Mutating a nanobody against a regulator of ribonuclease activity homolog

The surface this binder covers is made mostly of helices and loops, with hydrophobic side chains lying among charged ones. It belongs to the regulator of ribonuclease activity homolog from Cloacibacillus evryensis. The binder is a 120-residue nanobody, whose three binding loops are CDR1, CDR2 and CDR3.

Target sequence: MTHPKISPELIARAAALSTPELCDGMEPFRAMHYEIKPLVGDRVVGQAFTADLPMGSSKLAARMIDEAGAGDILVLAGRGDCRGSLWGDYKSLCASLKKIGGVVIDGALRDIAGCREIGLPVFARAVVCGAVKKSDYGALGVTVSCGGVSVRPGDLIAGDANGVVVLPYEEEELAKILDRAEKKKAAQEEKERKLLSAEI

Starting nanobody: QVQLQESGGGSVQAGGSLRLSCVASGSTLSKYDVDWYRQAPGKQRELVAGILRSGITHYGDFVKGRFTISRDNAKNTVYLQMDSLKPEDTAVYYCAATKPPRIPGELYYWGHGTQVTVSS

Here is the predicted structure of the unmutated complex.
């Protein structure tokens, strides 16, 4: 609740574009590390609720789920540590009941079968067997580094099979990115149409 | 896009029972989490019950065991069995469906609602 809300119109425009198309509208593009991929589901679009969790935390993860809004994307900055998981099927269930839009983890997931049954989208670096030790260490609602990209609370998160892109919450800059991406998409579609017509 | 239609509402005396139905078309409801909400005049809409794709159910605190949500995927339908009805249960009841990806601005597909009136 401590960040500006992006209009549904702008979010819908972003949702209609793939992550490569979004990157084409950015200079420079802000894409997370290539290991962060959809392990459950295949799509997220929503504003970030961020957590810095270098040691993991059951208490902070529970509070994060309680405080996030419907449609939000939880961004868990685990600093790439995949020795233990930051997320599992119980947390996926809790988040799904709150209608959270999905989860992006710079770290690892466990309980993959249960997570897939629940169906909440989860992007992460790896699937592992054990959880990190529980800790109170960390912070919610702060700017984090996730997959090597700075993520502010409220930044727009878009993810698909290619990975995760971070878009600014400032609507003027977001609109410029979307304008450029849409123009490049339209130009590419025209080139494809001409190619297919020449082949007939 | 799923379309939802509620039915089974009506008038009943306090202590009575009603069974609401939410029938889906345009898509299979088994792909969706389905919630029932209600809204009384002058009040905000509130969660009554929900059922996930997995079959896990949950209920609003005021239900206190009086209502049961269930799903019949073969009939593309979700039910709300409402027992021990009270006058304060009088409201329009809506079913709502959602599934990932949950995009802000289009989180739910809503039905049109069905009136439930409980007289003392």
């Amino acid at each position: 609740m401590t960040h500006p809300k992006i209009s549904p119109e702008l979010i819908a425009r972003a949702a209609a574009l793939s992550t490569p198309e979004l990157c084409d509208g950015m200079e420079p593009f802000r894409a997370m590390h290539y290991e962060i991929k959809p392990l459950v589901g295949d799509r997220v679009v929503g504003q970030a609720f961020t957590a810095d969790l270098p040691m993991g935390s059951s208490k902070l993860a529970a509070r994060m789920i309680d405080e996030a809004g419907a449609g939000d994307i939880l961004v868990l900055a685990g600093r790439g540590d995949c020795r233990g998981s930051l997320w599992g099927d119980y947390k996926s269930l809790c988040a799904s009941l709150k209608k959270i839009g999905g989860v992006v983890i710079d770290g690892a997931l466990r309980d993959i079968a249960g997570c897939r049954e629940i169906g909440l989208p989860v992007f992460a670096r790896a699937v592992v067997c054990g959880a990190v030790k529980k800790s109170d260490y960390g912070a919610l609602g702060v700017t984090v580094s996730c997959g090597g990209v700075s993520v502010r609370p409220g930044d727009l998160i878009a993810g698909d099979a290619n990975g995760v892109v971070v878009l600014p919450y400032e609507e003027e800059e977001l609109a410029k990115i979307l304008d450029r991406a849409e123009k490049k998409k339209a130009a590419q579609e025209e080139k494809e149409r001409k190619l297919l017509s020449a082949e007939i | 896009q799923v379309q939802l239609q509620e039915s089974g509402g009506g008038s009943v005396q306090a202590g009575g029972s009603l069974r609401l139905s939410c029938v889906a078309s345009g898509s299979t409801l088994s792909k969706y989490d389905v919630d029932w909400y209600r809204q009384a005049p002058g009040k905000q809409r509130e969660l009554v019950a929900g059922i996930l794709r997995s079959g896990i159910t949950h209920y609003g605190d005021f239900v206190k065991g009086r209502f049961t949500i269930s799903r019949d995927n073969a009939k593309n339908t979700v039910y709300l069995q409402m027992d021990s009805l009270k006058p304060e249960d009088t409201a329009v009841y809506y079913c709502a469906a959602t599934k990932p990806p949950r995009i802000p601005g289009e989180l739910y597909y809503w039905g049109h609602g069905t009136q439930v009136t409980v007289s003392s």

Residues are numbered sequentially along each chain, not by an antibody scheme. All structures and mutation effects here are computed predictions, not measurements. Each step is compared with the working design, the best sequence so far.

Does Thr98Asp raise predicted binding? It does, and the mutation joins the working design. In CDR3, Thr98 rests against target Lys99, whereas Asp98 forms a salt bridge with it. Binder Asp35 already pairs with that lysine, so the gain plausibly comes from a second carboxylate beside its positive charge.

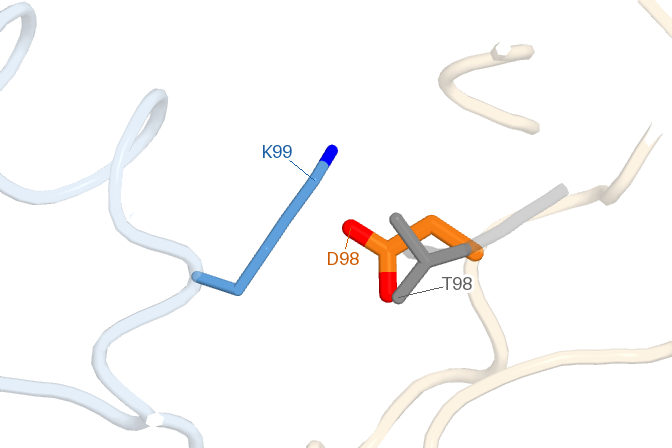
Thr98Asp beside target Lys99, with the old side chain gray, the new one orange and the target blue. Only one of the repeated predictions is pictured each time, with dashes for its possible hydrogen bonds; a bond that most other predictions lack is treated as absent in the text.

What happens to binding in the Leu107Phe variant? It is predicted to stay about level, so the working design keeps leucine. This CDR3 leucine lies against target Ala70, and the larger ring reaches Gly71 too. Binder Tyr108 gains a hydrogen bond to target Lys99 while Asp98 loses its salt bridge, so gains and losses may cancel.

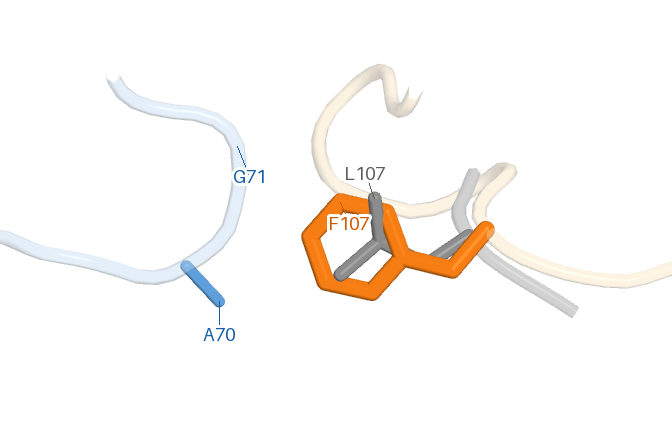
Leu107Phe with target Ala70 and Gly71.

If the budget covers only variants that improve binding, does Thr28Gly qualify? It doesn't; predicted binding is essentially flat, and threonine stays. Neither residue makes a lasting target contact from this CDR1 position, which probably explains the indifference.

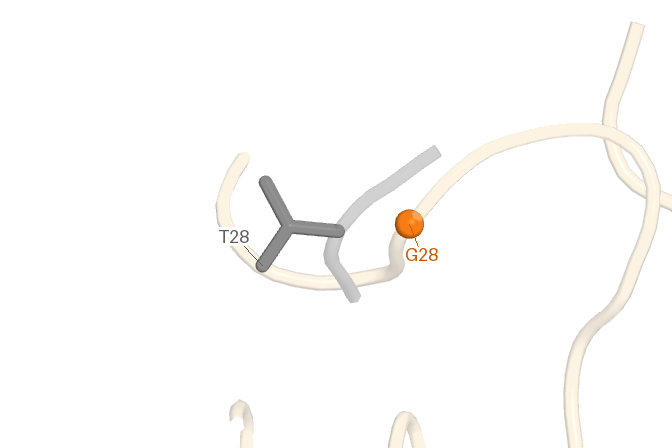
Thr28Gly, with no target residue near enough to draw.

Is the Pro101Leu variant a weaker or stronger partner for the target? Stronger, by prediction, and it becomes the working design. Both CDR3 side chains sit against target Arg43, but their neighbors shift: Ile103 gains target Ala12, Pro104 loses target Ile11, and Leu107 eases away from target Ala70. Replacing a rigid proline may let the loop settle differently, though the contacts give no clear reason for the gain.

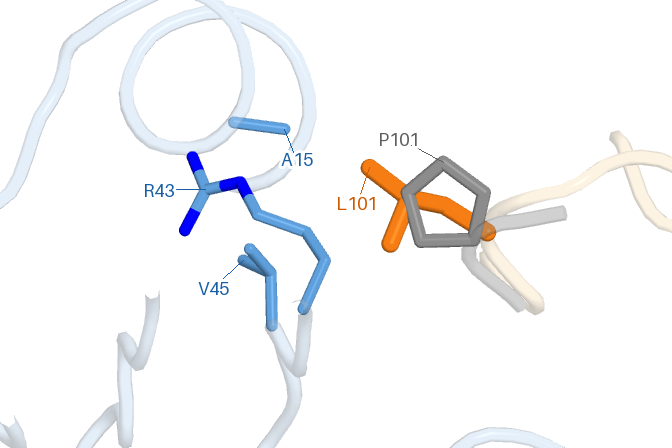
Pro101Leu with target Ala15, Arg43 and Val45.

Will the target be bound less tightly after Pro104Ser? Yes, far less tightly in the prediction, so the mutation is dropped. The CDR3 proline presses on target Gly71, while serine only grazes Pro8, Ala70 and Gly71. Binder Ile103 loses target Ala12, although Leu107 regains target Ala70. In this version of the loop, proline's stiffness or nonpolar ring may support the fit.

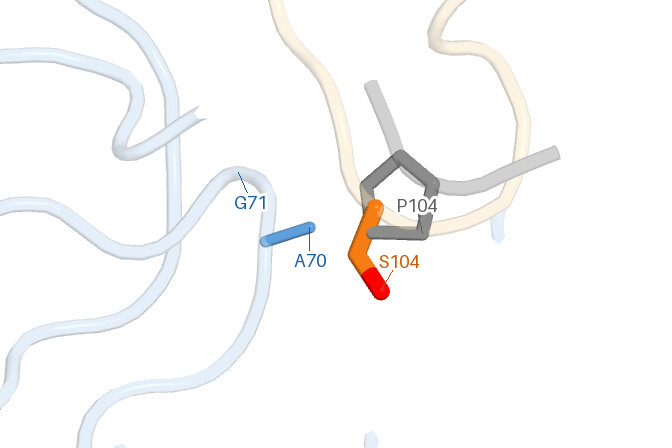
Pro104Ser with target Ala70 and Gly71.

Does Leu107Phe raise binding now that the binder carries Leu101? It doesn't; it lowers predicted binding sharply, and Leu107 stays. Leucine only brushes target Ala70, whereas phenylalanine lies against Ala70, Gly71 and Lys99, and binder Pro104 recovers target Ile11. These added contacts do not explain the loss. The same mutation is neutral alongside Pro101, so its cost appears to depend on the rest of CDR3.

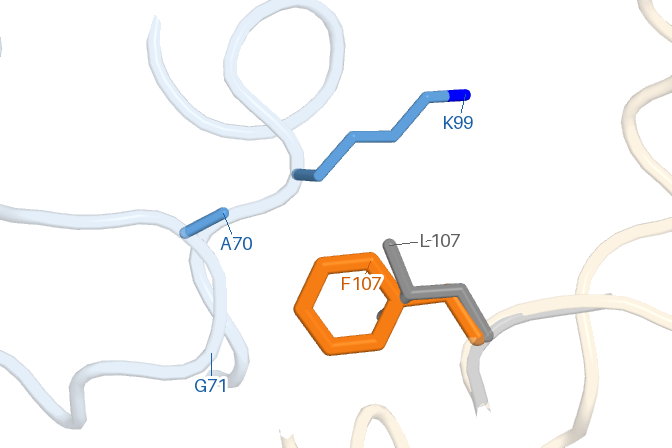
Leu107Phe with target Ala70, Gly71 and Lys99.

What happens to binding with Ser54Asn? It is expected to stay put, and the working design keeps serine. Both small polar side chains meet target Glu117 from CDR2, and the amide seems to add nothing useful.

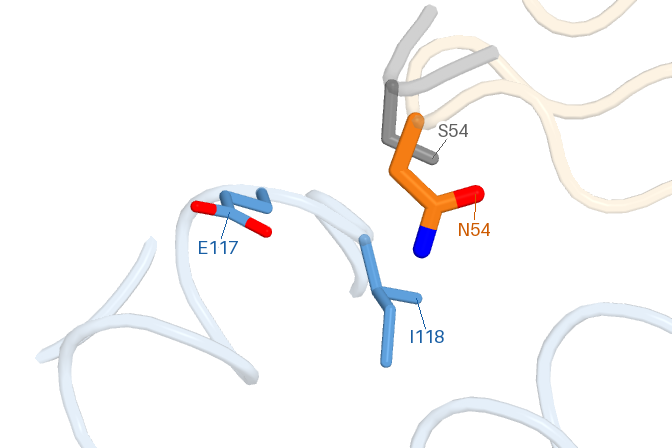
Ser54Asn with target Glu117 and Ile118.

Does Asp35Glu/Ile103Met/Leu107Phe earn a place on a budget reserved for improvements? It doesn't; computed binding falls steeply, and all three are discarded. In CDR1, Glu35 preserves the salt bridge to target Lys99. In CDR3, Met103 keeps target Ile11 and Ala12 but trades Pro8 for Ala15, and Phe107 turns a light touch on target Ala70 into packing against Ala70 and Gly71. Binder Pro104 also gains target Ile11, and Tyr108 hydrogen-bonds to target Lys99. Phenylalanine is a likely contributor, since it harms this working design by itself, but the other mutations cannot be judged separately.

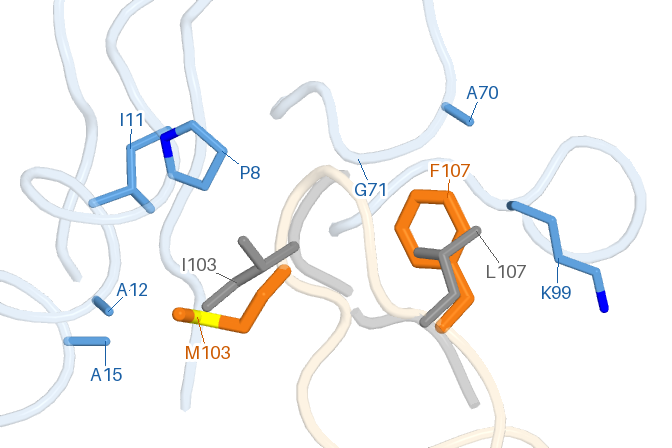
Ile103Met/Leu107Phe with target Pro8, Ile11, Ala12, Ala15, Ala70, Gly71 and Lys99.

Is the Arg102Gly variant a weaker or stronger partner? Far weaker, the prediction suggests, so arginine stays. This CDR3 arginine hydrogen-bonds to target Ser96 and the backbone of Ile100, and lies along target Lys99 and Gly101. With glycine, the nanobody cannot be placed reliably on the target. Arginine's contacts apparently outweigh any repulsion from the nearby lysine.

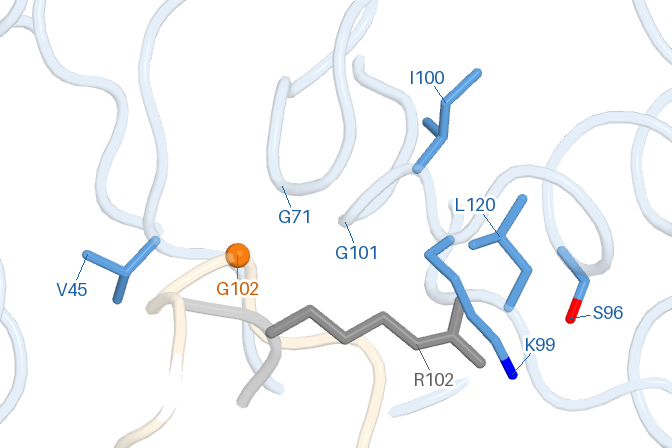
Arg102Gly with target residues including Ser96, Lys99, Ile100 and Gly101.

Will the target be held less tightly after Arg53Ile/Leu101Gln/Pro104Arg? Yes, predicted binding is much weaker, and the working design stands. Beforehand, Arg53 in CDR2 skims target Ile118 and Gly119, Leu101 meets target Arg43, and Pro104 meets target Gly71. The variant has no dependable binding geometry from which to read new contacts. Long polar side chains may suit this stretch of CDR3 poorly, but no single mutation can be blamed.

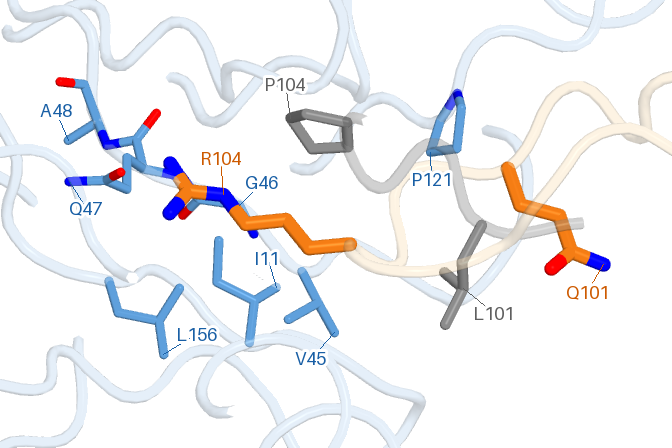
Leu101Gln/Pro104Arg, laid onto the working design's pose, near target residues including Ile11, Val45, Gly46 and Pro121.

Does Ser54Tyr/His58Trp/Asp98Gln raise binding? It doesn't; modelled binding drops greatly, and none is kept. In the working design, Ser54 and His58 of CDR2 touch target Glu117 and Leu97 respectively, while Asp98 pairs with target Lys99. Where the variant sits is uncertain. Crowding by two large rings, loss of the negative charge, or both could be responsible.

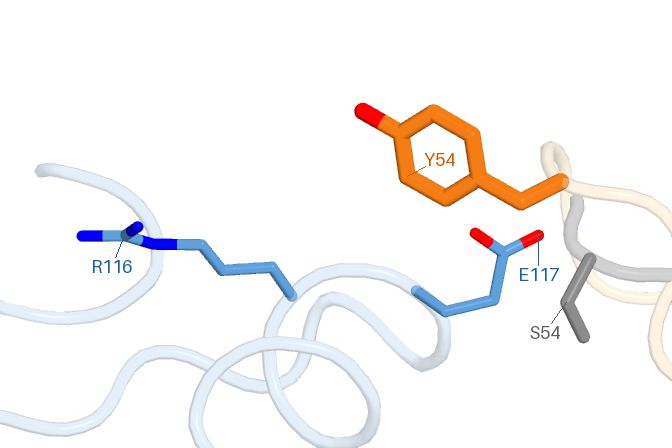
Ser54Tyr with target Arg116 and Glu117.

What happens to binding in the Arg102Asn variant? It is predicted to go far down, so arginine remains. No trustworthy placement on the target emerges. Asparagine can form hydrogen bonds, but is probably too short to reproduce arginine's links to target Ser96 and Ile100.

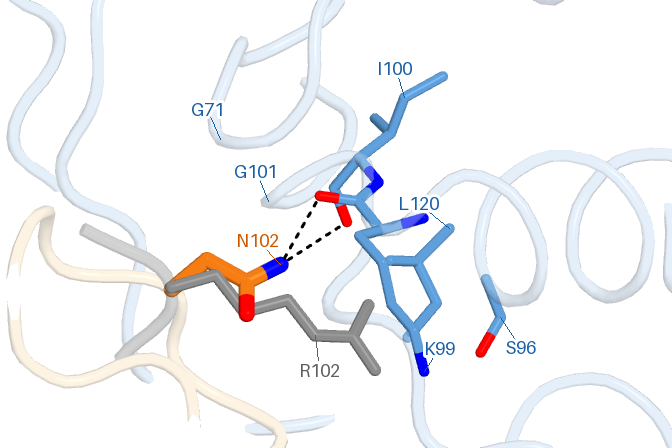
Arg102Asn with target residues including Ser96, Lys99 and Ile100.

With funds only for tighter binders, does Asp35Tyr qualify? It doesn't; expected binding is much lower, and aspartate stays. Tyrosine replaces the salt bridge to target Lys99 with a hydrogen bond and packing, and binder Leu107 now touches that lysine too. Neutral contacts seem a poor substitute for the charge pair.

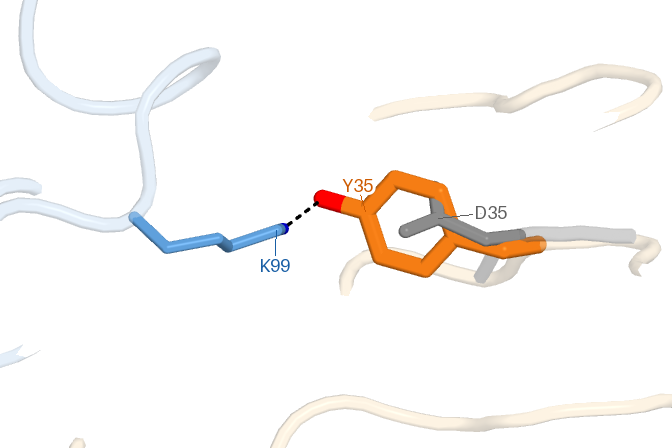
Asp35Tyr with target Lys99.

Does Arg102Leu make a weaker or stronger partner? Weaker, as modelled, and it is set aside. Leucine still leans on target Lys99, without the like charge, and binder Leu107 closes on target Ala70. However, the hydrogen bonds to target Ser96 and Ile100 vanish, as does contact with Gly101. The remaining packing may be why leucine costs less than glycine or asparagine.

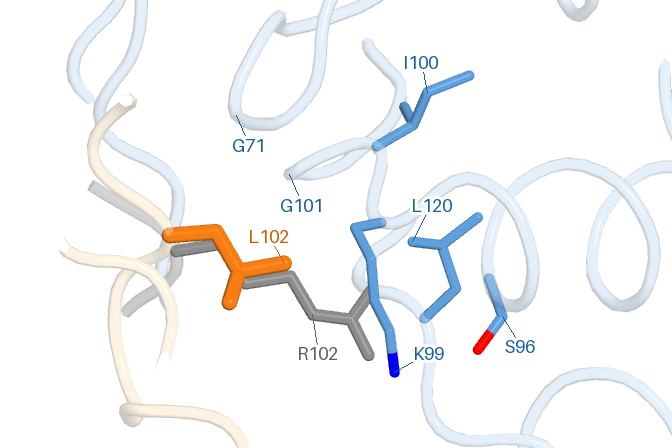
Arg102Leu with target residues including Ser96, Lys99, Ile100 and Gly101.

Will the target be bound less tightly after Asp33Ser/Ser54His/Ile56Leu? Yes, according to the prediction, so the working design is unchanged. In CDR1, Ser33 loses aspartate's faint contact with target Ser96. In CDR2, His54 only grazes target Glu117 and Ile118, where serine sits firmly against Glu117, while Leu56 preserves isoleucine's contact with target Leu93. The looser contacts may explain the decline, but the mutations' effects cannot be separated.

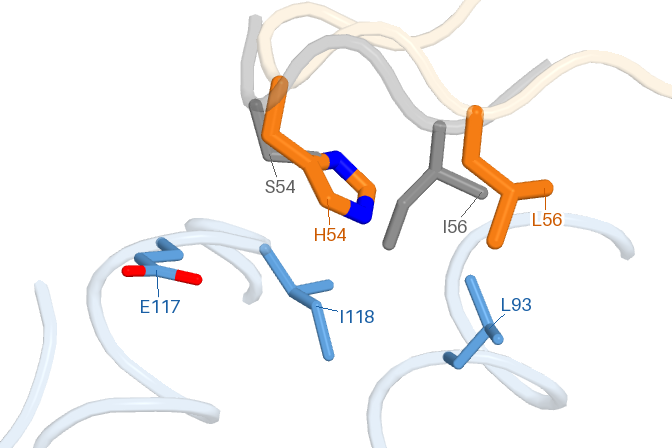
Ser54His/Ile56Leu with target Leu93, Glu117 and Ile118.

Does Pro100Leu/Leu101Pro/Pro104Ser raise predicted binding? It does, and all three CDR3 mutations enter the working design. Position 100 has no stable target contact before or after, the restored Pro101 keeps the contact with target Arg43, and Ser104 merely brushes target Ala70 and Gly71, where proline presses on Gly71. Binder Leu107 regains target Ala70, while Arg102 loses target Gly101 and Ile103 loses target Ala12. These contacts do not account for the gain. Alone, Pro104Ser is very harmful and Leu101Pro undoes an improvement, so the three probably act together through the loop's shape.

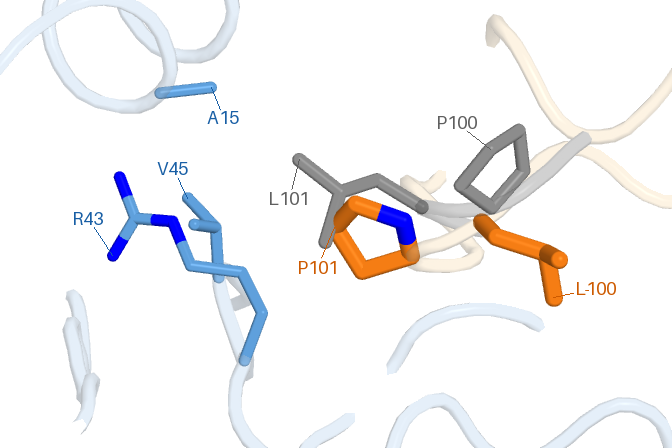
Pro100Leu/Leu101Pro with target Ala15, Arg43 and Val45.

This variant is the best overall. It differs from the start by Thr98Asp/Pro100Leu/Pro104Ser and is predicted to bind far better, with a confidently modelled interface.

Final nanobody: QVQLQESGGGSVQAGGSLRLSCVASGSTLSKYDVDWYRQAPGKQRELVAGILRSGITHYGDFVKGRFTISRDNAKNTVYLQMDSLKPEDTAVYYCAADKLPRISGELYYWGHGTQVTVSS

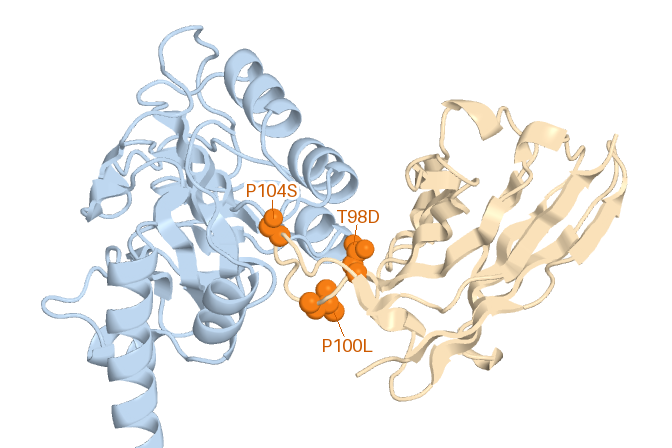
The whole final complex, with the target pale blue, the binder pale orange and side chains that differ from the start as orange spheres.

The predictions favor a binder organized around target Lys99, with aspartates at binder positions 35 and 98 pairing with its charge and Tyr108 lying alongside. They also favor arginine at binder position 102, long enough to hydrogen-bond to target Ser96 and the Ile100 backbone. Around this center, CDR2 supplies packing: Leu52 and His58 on target Leu97, Ile56 on target Leu93, Arg53 on target Gly119, and a small polar residue at 54 against target Glu117. In CDR3, proline or leucine at 101 covers target Arg43, and Leu107 covers target Ala70.

The predictions argue against replacing binder Arg102, exchanging Asp35 for a neutral ring, or enlarging Leu107 to phenylalanine, which adds contacts without ever helping. They also favor judging binder positions 100 to 104 as a unit, because a residue that hurts in one version of the loop can belong to a better one.